Minibinder variants against ribosomal RNA large subunit methyltransferase H

A tryptophan projects from a helix at this site on the target, ribosomal RNA large subunit methyltransferase H from Gammaproteobacteria, presenting the largest ring system of any standard amino acid. Variants of a 94-residue minibinder were compared at the site. All structures and changes in binding described here were predicted by computation, and none was measured.

Target sequence: MVRLEIIAIGNKPPSWLRDGVDEYRRRMPRECSISVREIPLPKRTKSTPSAQCIKVEAEKIRGALVPDSRTVAMDVKGKGWSTEELSQHLMRWMTDYQSVQFVVGGPDGLEKDIVECADDVWSLSRLTFPHAFVPVLITEQLYRAWTMINRHPYHR

Starting binder sequence: GEEDVDEALKLAFYLLIKTSPGEPKSKLYELLEELKELYKKVIPDKDADEIIDKAKKAVSEQPEGEIDAAEIFEIIIFAFLANSKEAREILAKF

Predicted starting complex, target first:
Amino acid sequence: MVRLEIIAIGNKPPSWLRDGVDEYRRRMPRECSISVREIPLPKRTKSTPSAQCIKVEAEKIRGALVPDSRTVAMDVKGKGWSTEELSQHLMRWMTDYQSVQFVVGGPDGLEKDIVECADDVWSLSRLTFPHAFVPVLITEQLYRAWTMINRHPYHR
Amino acid sequence: GEEDVDEALKLAFYLLIKTSPGEPKSKLYELLEELKELYKKVIPDKDADEIIDKAKKAVSEQPEGEIDAAEIFEIIIFAFLANSKEAREILAKF
């Protein structure tokens, strides 16, 4: 049994994005449940440097990390896992961990140290999606990976 | 306007969510035609036609019952956002 938590920097998304995440969450089994923790964007002014926002966001992310959890950083420069590769990761995570946390940065990306300290760095696409889309894309990919596990049992 | 962008994004997202492994291609083509009409409310007709034609070609090249909805979603979204500053600005609020 593994808890899959998405830690997402961002303001409240429109209802149709939240409904999309909730649809995949409902489809997930109890053995690998998905939850989302939303961390609001820092207040920005025209004079606020991106680096300051990234630093504030990183402090809040670190506060949400669980010590015995596998940390997966979402970054365009990460590994481009296929659905098959993700399903193999998910099988190992269900065996080896009680928790996996997927960390999604705000509009300016994740702090470098967060990415460097992560156990995995995963790229959804070579192109950068709007950050508001990332949680639903993660949940969709995790659901497809789970359905692939169920299609190829080694014990009937 | 903003409502037109929201409706287009909602349908693009519906394509991602509702496309199951067994969804027939004919249903996907219907949804893509509907999306094209919504896109035409936001971006030039030529650009909408090109995006949707590319998505339809990608569907036609994949085996029945093995459609990768995320790939189709990527095709329909990135080009739409590249062609609509309004859509990019709306999404930046979140």
């Amino acid at each position: 049994m593994v808890r899959l938590e998405i830690i997402a920097i961002g303001n409240k998304p429109p209802s149709w994005l939240r409904d999309g995440v909730d649809e995949y969450r409902r489809r997930m089994p109890r053995e690998c449940s998905i939850s989302v923790r939303e961390i609001p964007l820092p207040k920005r002014t025209k004079s606020t440097p991106s680096a300051q926002c990234i630093k504030v966001e990183a402090e809040k992310i670190r506060g949400a990390l669980v010590p015995d959890s596998r940390t997966v950083a979402m970054d365009v420069k990460g590994k481009g896992w296929s659905t098959e590769e993700l399903s193999q990761h998910l099988m190992r995570w269900m065996t080896d961990y009680q928790s996996v946390q997927f960390v999604v940065g705000g509009p300016d990306g994740l702090e470098k140290d967060i990415v460097e300290c992560a156990d995995d760095v995963w790229s959804l696409s070579r192109l950068t999606f709007p950050h508001a889309f990332v949680p639903v894309l993660i949940t969709e990919q995790l659901y497809r990976a789970w359905t692939m596990i169920n299609r190829h049992p080694y014990h009937r | 306007g903003e409502e037109d962008v929201d409706e287009a994004l909602k349908l693009a997202f519906y394509l991602l969510i509702k496309t199951s492994p067994g969804e027939p291609k004919s249903k996907l083509y219907e949804l893509l035609e509907e999306l094209k009409e919504l896109y035409k409310k936001v971006i030039p007709d030529k650009d909408a036609d090109e995006i949707i034609d590319k998505a339809k070609k990608a569907v036609s090249e994949q085996p029945e019952g093995e459609i990768d909805a995320a790939e189709i979603f990527e095709i329909i979204i990135f080009a739409f956002l590249a062609n609509s500053k309004e859509a990019r600005e709306i999404l930046a609020k979140f």

At the start, binder helix 1 laid Leu9, Lys10 and Phe13 against that tryptophan, target Trp16. Helix 4 covered a largely hydrophobic stretch around target Phe129 and Phe133, and the binder's terminal Phe94 reached the target loop bearing Asn11.

Design 1. The swap p.Ala69Ser, in helix 4, appeared to have no effect on predicted binding. Alanine only grazed target Arg144, and serine did the same, its hydroxyl finding no hydrogen-bond partner on the target. Ala69 was retained.

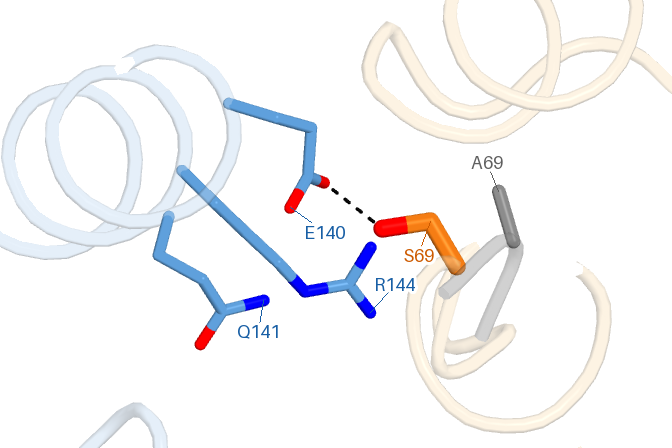
The p.Ala69Ser swap, with the old side chain in gray, the new one in orange, and target Glu140, Gln141 and Arg144 in blue. Each close-up shows one of several predicted models, with close polar atoms joined by dashes; the description keeps to bonds found in a majority of the models.

Design 2. With p.Leu16Val and p.Phe73Ile together, the modelled interaction was undermined. Binder Leu16, in helix 1, had made a backbone hydrogen bond with target Tyr24, while Phe73, in helix 4, had rested on target Phe129, Phe133 and Leu137. The variant could not be placed reliably and was dropped. Both replacements are smaller and branch at the beta carbon, which helices tend to disfavor, so either could have contributed.

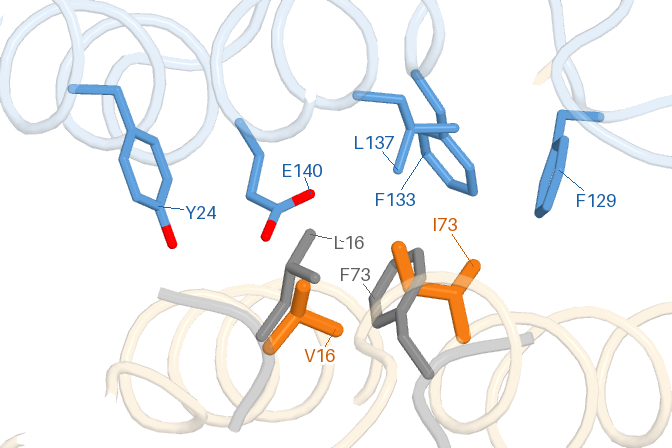
The p.Leu16Val and p.Phe73Ile swaps, with target Tyr24, Phe129, Phe133 and Leu137.

Design 3. Predicted affinity after p.Glu74Tyr stood far below that of the best design so far, still the starting binder. From helix 4, the glutamate had hydrogen-bonded to target Ser125 and leaned on Phe129. No dependable binding mode emerged with tyrosine, whose rigid ring probably could not reproduce the carboxylate's fit against this target loop. Glu74 stayed.

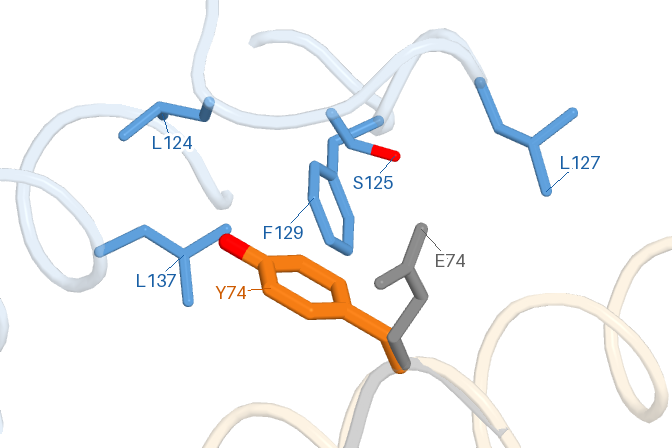
The p.Glu74Tyr variant laid onto the earlier pose, with target Ser125, Leu127 and Phe129.

Design 4. The p.Phe73Leu swap reduced computed affinity for the target. The binder's placement became uncertain, and the swap was discarded. Leucine is hydrophobic and comfortable in a helix, so the loss suggested that target Phe129, Phe133 and Leu137 were better matched by a broad aromatic ring.

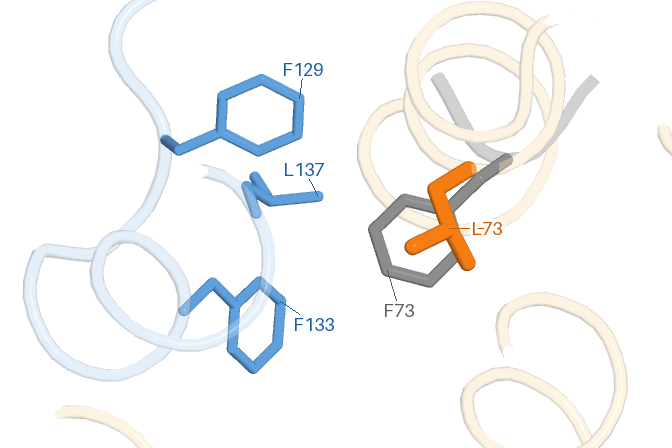
The p.Phe73Leu swap, with target Phe129, Phe133 and Leu137.

Design 5. In the model, p.Leu9Ser appeared to impair binding. The helix 1 leucine had lain against target Trp16, whereas the serine variant gave no trustworthy complex. A short, polar side chain probably left the tryptophan's nonpolar surface poorly covered. Leu9 was kept.

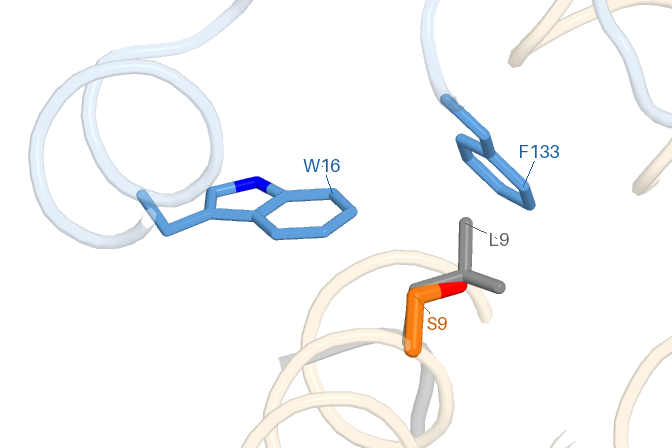
The p.Leu9Ser swap, with target Trp16 and Phe133.

Design 6. Due to p.Pro21Asp, the predicted interaction was severely undermined. This helix 1 proline had no consistent contact with the target, and the variant had no reliable placement, so contacts did not explain the loss. The starting binder remained the best design so far.

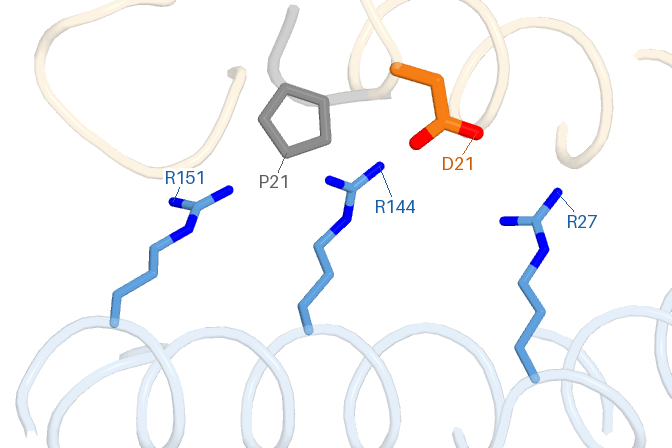
The p.Pro21Asp variant laid onto the earlier pose, with target Arg27, Arg144 and Arg151.

Design 7. Computed affinity after p.Glu74Trp and p.Phe94Asp stood far below that of the best design so far. Binder Glu74 had supplied the hydrogen bond to target Ser125. Binder Phe94 had nestled against target Pro13 and Pro14, with backbone hydrogen bonds to Asn11 and His131. No convincing complex formed, and both swaps were dropped. Bulk at position 74 or charge beside the prolines could have been responsible, but their effects were not separated.

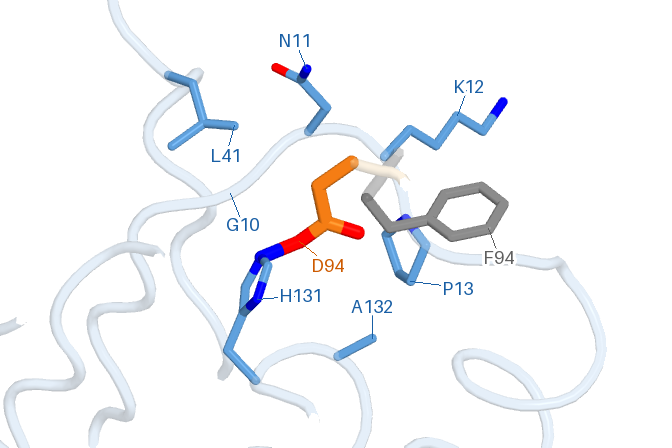
The p.Phe94Asp swap, with target Asn11, Pro13 and His131.

Design 8. The p.Leu9Phe swap was roughly neutral for predicted affinity. Phenylalanine kept the contact with target Trp16 and also reached Phe133, without evident benefit. Taken with the serine result, this suggested that position 9 needed a sizeable hydrophobic group and that leucine sufficed. The swap was not carried forward.

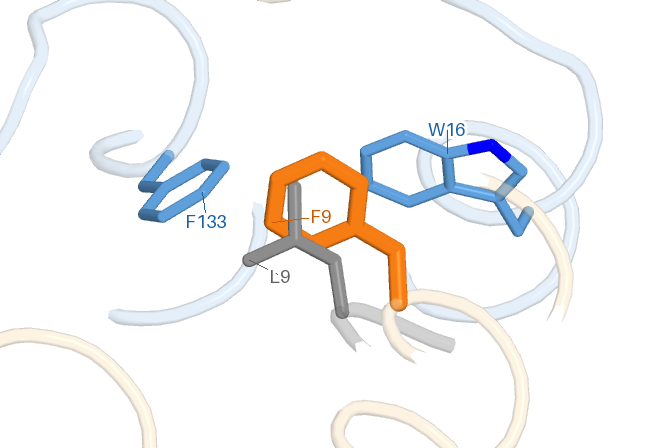
The p.Leu9Phe swap, with target Trp16 and Phe133.

Design 9. The swap p.Ala70Leu appeared to improve predicted binding greatly. The helix 4 alanine had only skimmed target Glu140 and Gln141, but leucine reached Phe129 and Leu137, hydrophobic residues also engaged by binder Phe73. It probably filled space that a methyl group had left open, enlarging the buried nonpolar patch. Elsewhere, binder Lys93 gained a backbone hydrogen bond with target Asn11. This became the best design so far.

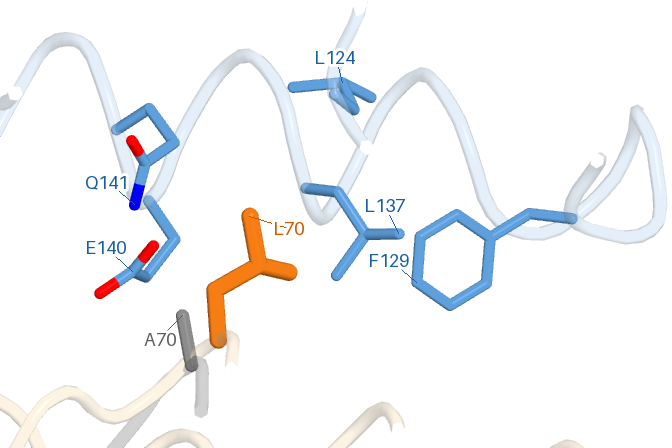
The p.Ala70Leu swap, with target Phe129, Leu137, Glu140 and Gln141.

Design 10. Due to p.Phe73Leu, now made alongside Leu70, the modelled interaction was sharply undermined. Leucine still touched target Leu137 but lost Phe129 and Phe133. This supported the inference that ring-to-ring packing mattered here, and the neighboring Leu70 evidently could not replace it. Phe73 stayed.

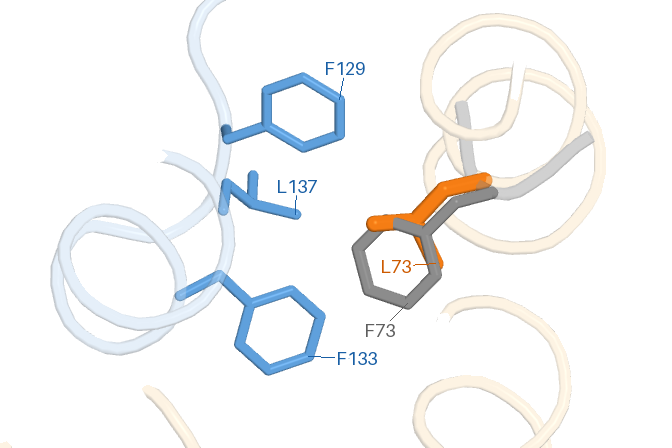
The p.Phe73Leu swap, shown with target Phe129, Phe133 and Leu137.

Design 11. Expected affinity after p.Lys10Val stood far below that of the best design so far. The helix 1 lysine had lain along target Trp16, and the valine variant could not be positioned with confidence. Lysine can offer an aromatic ring both a long hydrocarbon stem and a positive charge, so valine may have lacked the reach, the charge or both. Lys10 was retained.

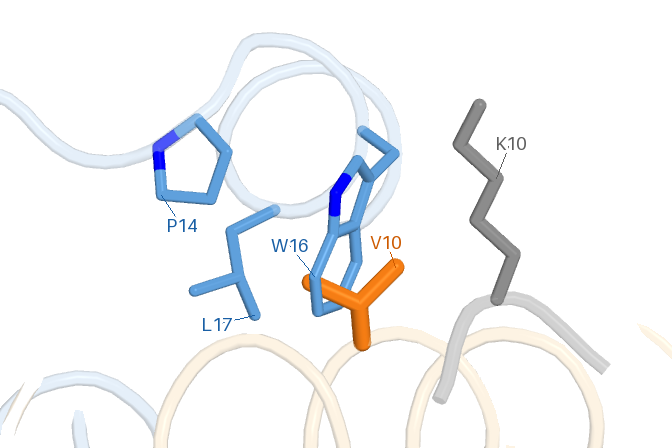
The p.Lys10Val variant laid onto the earlier pose, with target Pro14, Trp16 and Leu17.

Design 12. The paired swaps p.Ile67Tyr and p.Ile77Ala were about neutral for computed affinity. Loop position 67 went from brushing target Arg144 to making a backbone hydrogen bond with it, while position 77, in helix 4, lost most of its contact with target Phe133. Binder Leu16 recovered a backbone hydrogen bond with target Tyr24, and binder Ile17 and Glu74 picked up target Glu23 and Leu127, respectively. Gains may have offset the lost packing, or neither swap mattered much. Neither was kept.

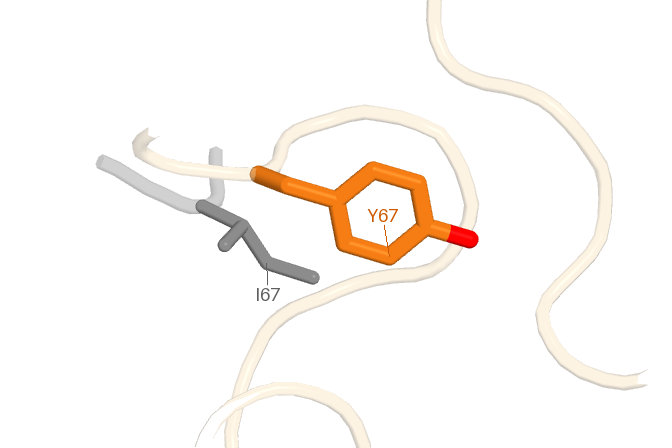
The p.Ile67Tyr swap, with no target residue near enough to be drawn.

Design 13. The swap p.Glu74Arg appeared to impair predicted binding severely. Arginine still rested on target Phe129 but lost both the hydrogen bond and the packing with Ser125. The bond between binder Lys93 and target Asn11 also disappeared. Like tyrosine and tryptophan, arginine is larger than glutamate and lacks its carboxylate, suggesting that this spot favored a more compact hydrogen-bond acceptor. The swap was discarded.

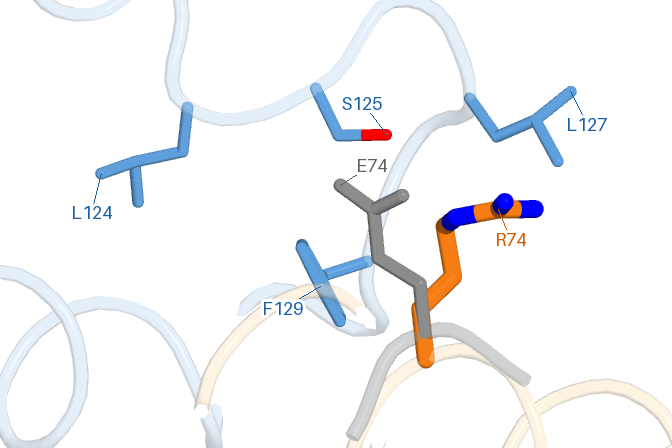
The p.Glu74Arg swap, with target Leu124, Ser125, Leu127 and Phe129.

Design 14. With p.Ile17Thr and p.Ile67Val together, the modelled interaction was reinforced. In helix 1, threonine kept isoleucine's contact with target Tyr24, added Glu23 and made a backbone hydrogen bond with Arg27. Valine, like isoleucine before it, only grazed target Arg144. Binder Leu16 and Thr19 gained backbone hydrogen bonds with target Tyr24 and Arg144, respectively, and binder Ser20 switched its hydrogen bond from target Glu140 to Arg27. A smaller, polar residue may have suited this charged part of the site, although neither swap was tested alone. Both joined Leu70 in the best design so far.

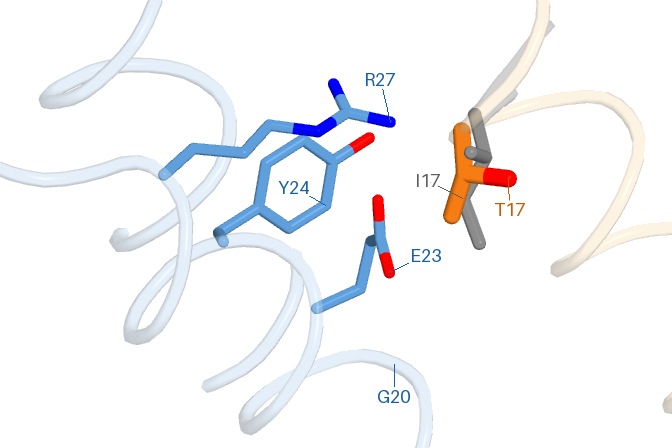
The p.Ile17Thr swap, with target Glu23, Tyr24 and Arg27.

Design 15. The p.Pro21Leu swap enhanced predicted affinity for the target. Proline had by now come to rest on target Arg144, whereas leucine lay against Arg27 and Tyr143. Nearby, binder Thr17 gained a hydrogen bond to target Tyr24, and binder Ser20 settled against that tyrosine and bonded to target Glu140 again. The backbone hydrogen bonds from binder Leu16, Thr17 and Thr19 to the target were lost. Leucine probably gave the Tyr143 ring and Arg27 stem a nonpolar partner, which aspartate, tried in an earlier background, could not have supplied. The swap was carried forward.

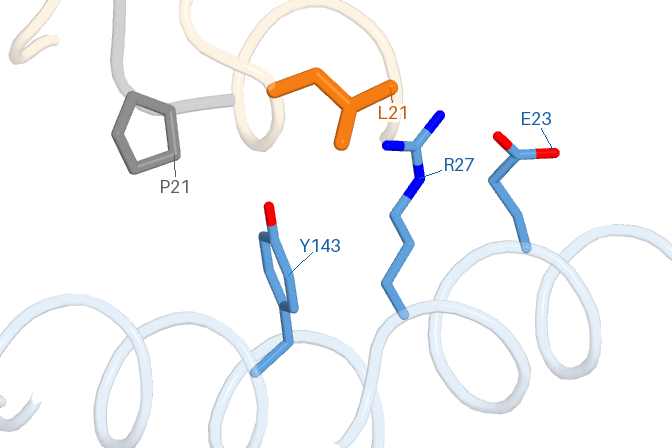
The p.Pro21Leu swap, with the old binder laid onto the new pose beside target Glu23, Arg27 and Tyr143.

Design 16. The swap p.Phe94Gln appeared to have little effect on predicted binding. Glutamine stayed against target Pro14, but this position's backbone hydrogen bonds with Asn11 and His131 vanished, as did that of binder Lys93 with Asn11. Neither those bonds nor the terminal ring therefore seemed essential. Phe94 was retained.

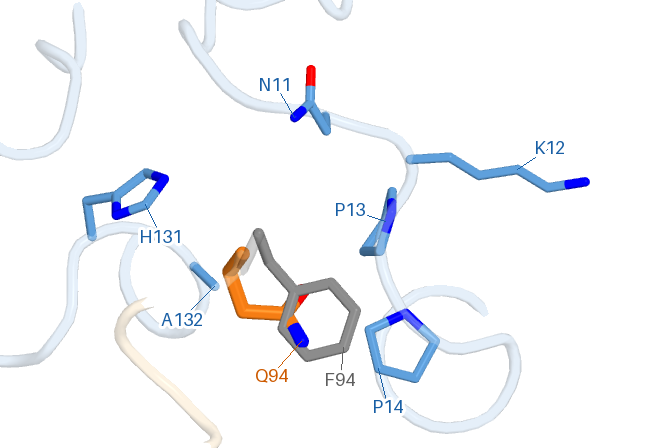
The p.Phe94Gln swap, with target Asn11, Pro14 and His131.

The best overall was design 15, which carried p.Ile17Thr, p.Pro21Leu, p.Ile67Val and p.Ala70Leu. It had a confidently modelled interface and was predicted to bind far better than the start.

Final binder sequence: GEEDVDEALKLAFYLLTKTSLGEPKSKLYELLEELKELYKKVIPDKDADEIIDKAKKAVSEQPEGEVDALEIFEIIIFAFLANSKEAREILAKF

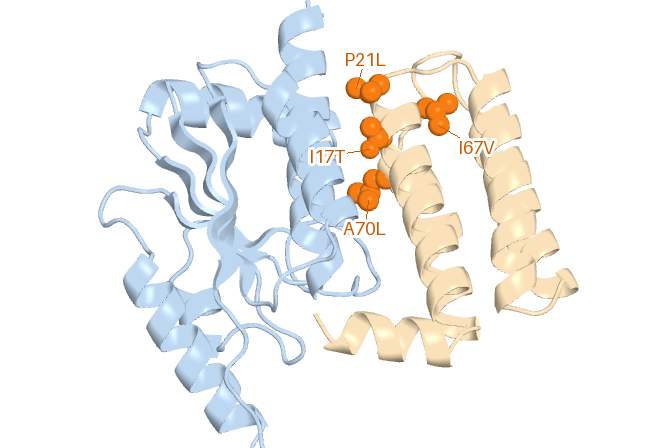
The final complex, with the target in pale blue, the binder in pale orange and the side chains that differ from the start as orange spheres.

Overall, the predictions favored thorough hydrophobic coverage of target Phe129, Phe133 and Leu137, with leucine at binder position 70 and an aromatic ring at 73. Beside them, glutamate at 74 suited target Ser125. Target Trp16 was best served by leucine or phenylalanine at binder position 9 and lysine at 10. Near target Tyr24, Arg27 and Tyr143, leucine was favored at 21, as was threonine at 17 when paired with valine at 67. Binder Phe13, Phe78, Leu81 and Leu91 added nonpolar contacts but were never varied, while position 69 tolerated serine and 94 tolerated glutamine.

The predictions argued against replacing the ring at binder position 73 with an aliphatic chain, putting a bulky or positive residue at 74, shortening 9 or 10, and placing aspartate at 21.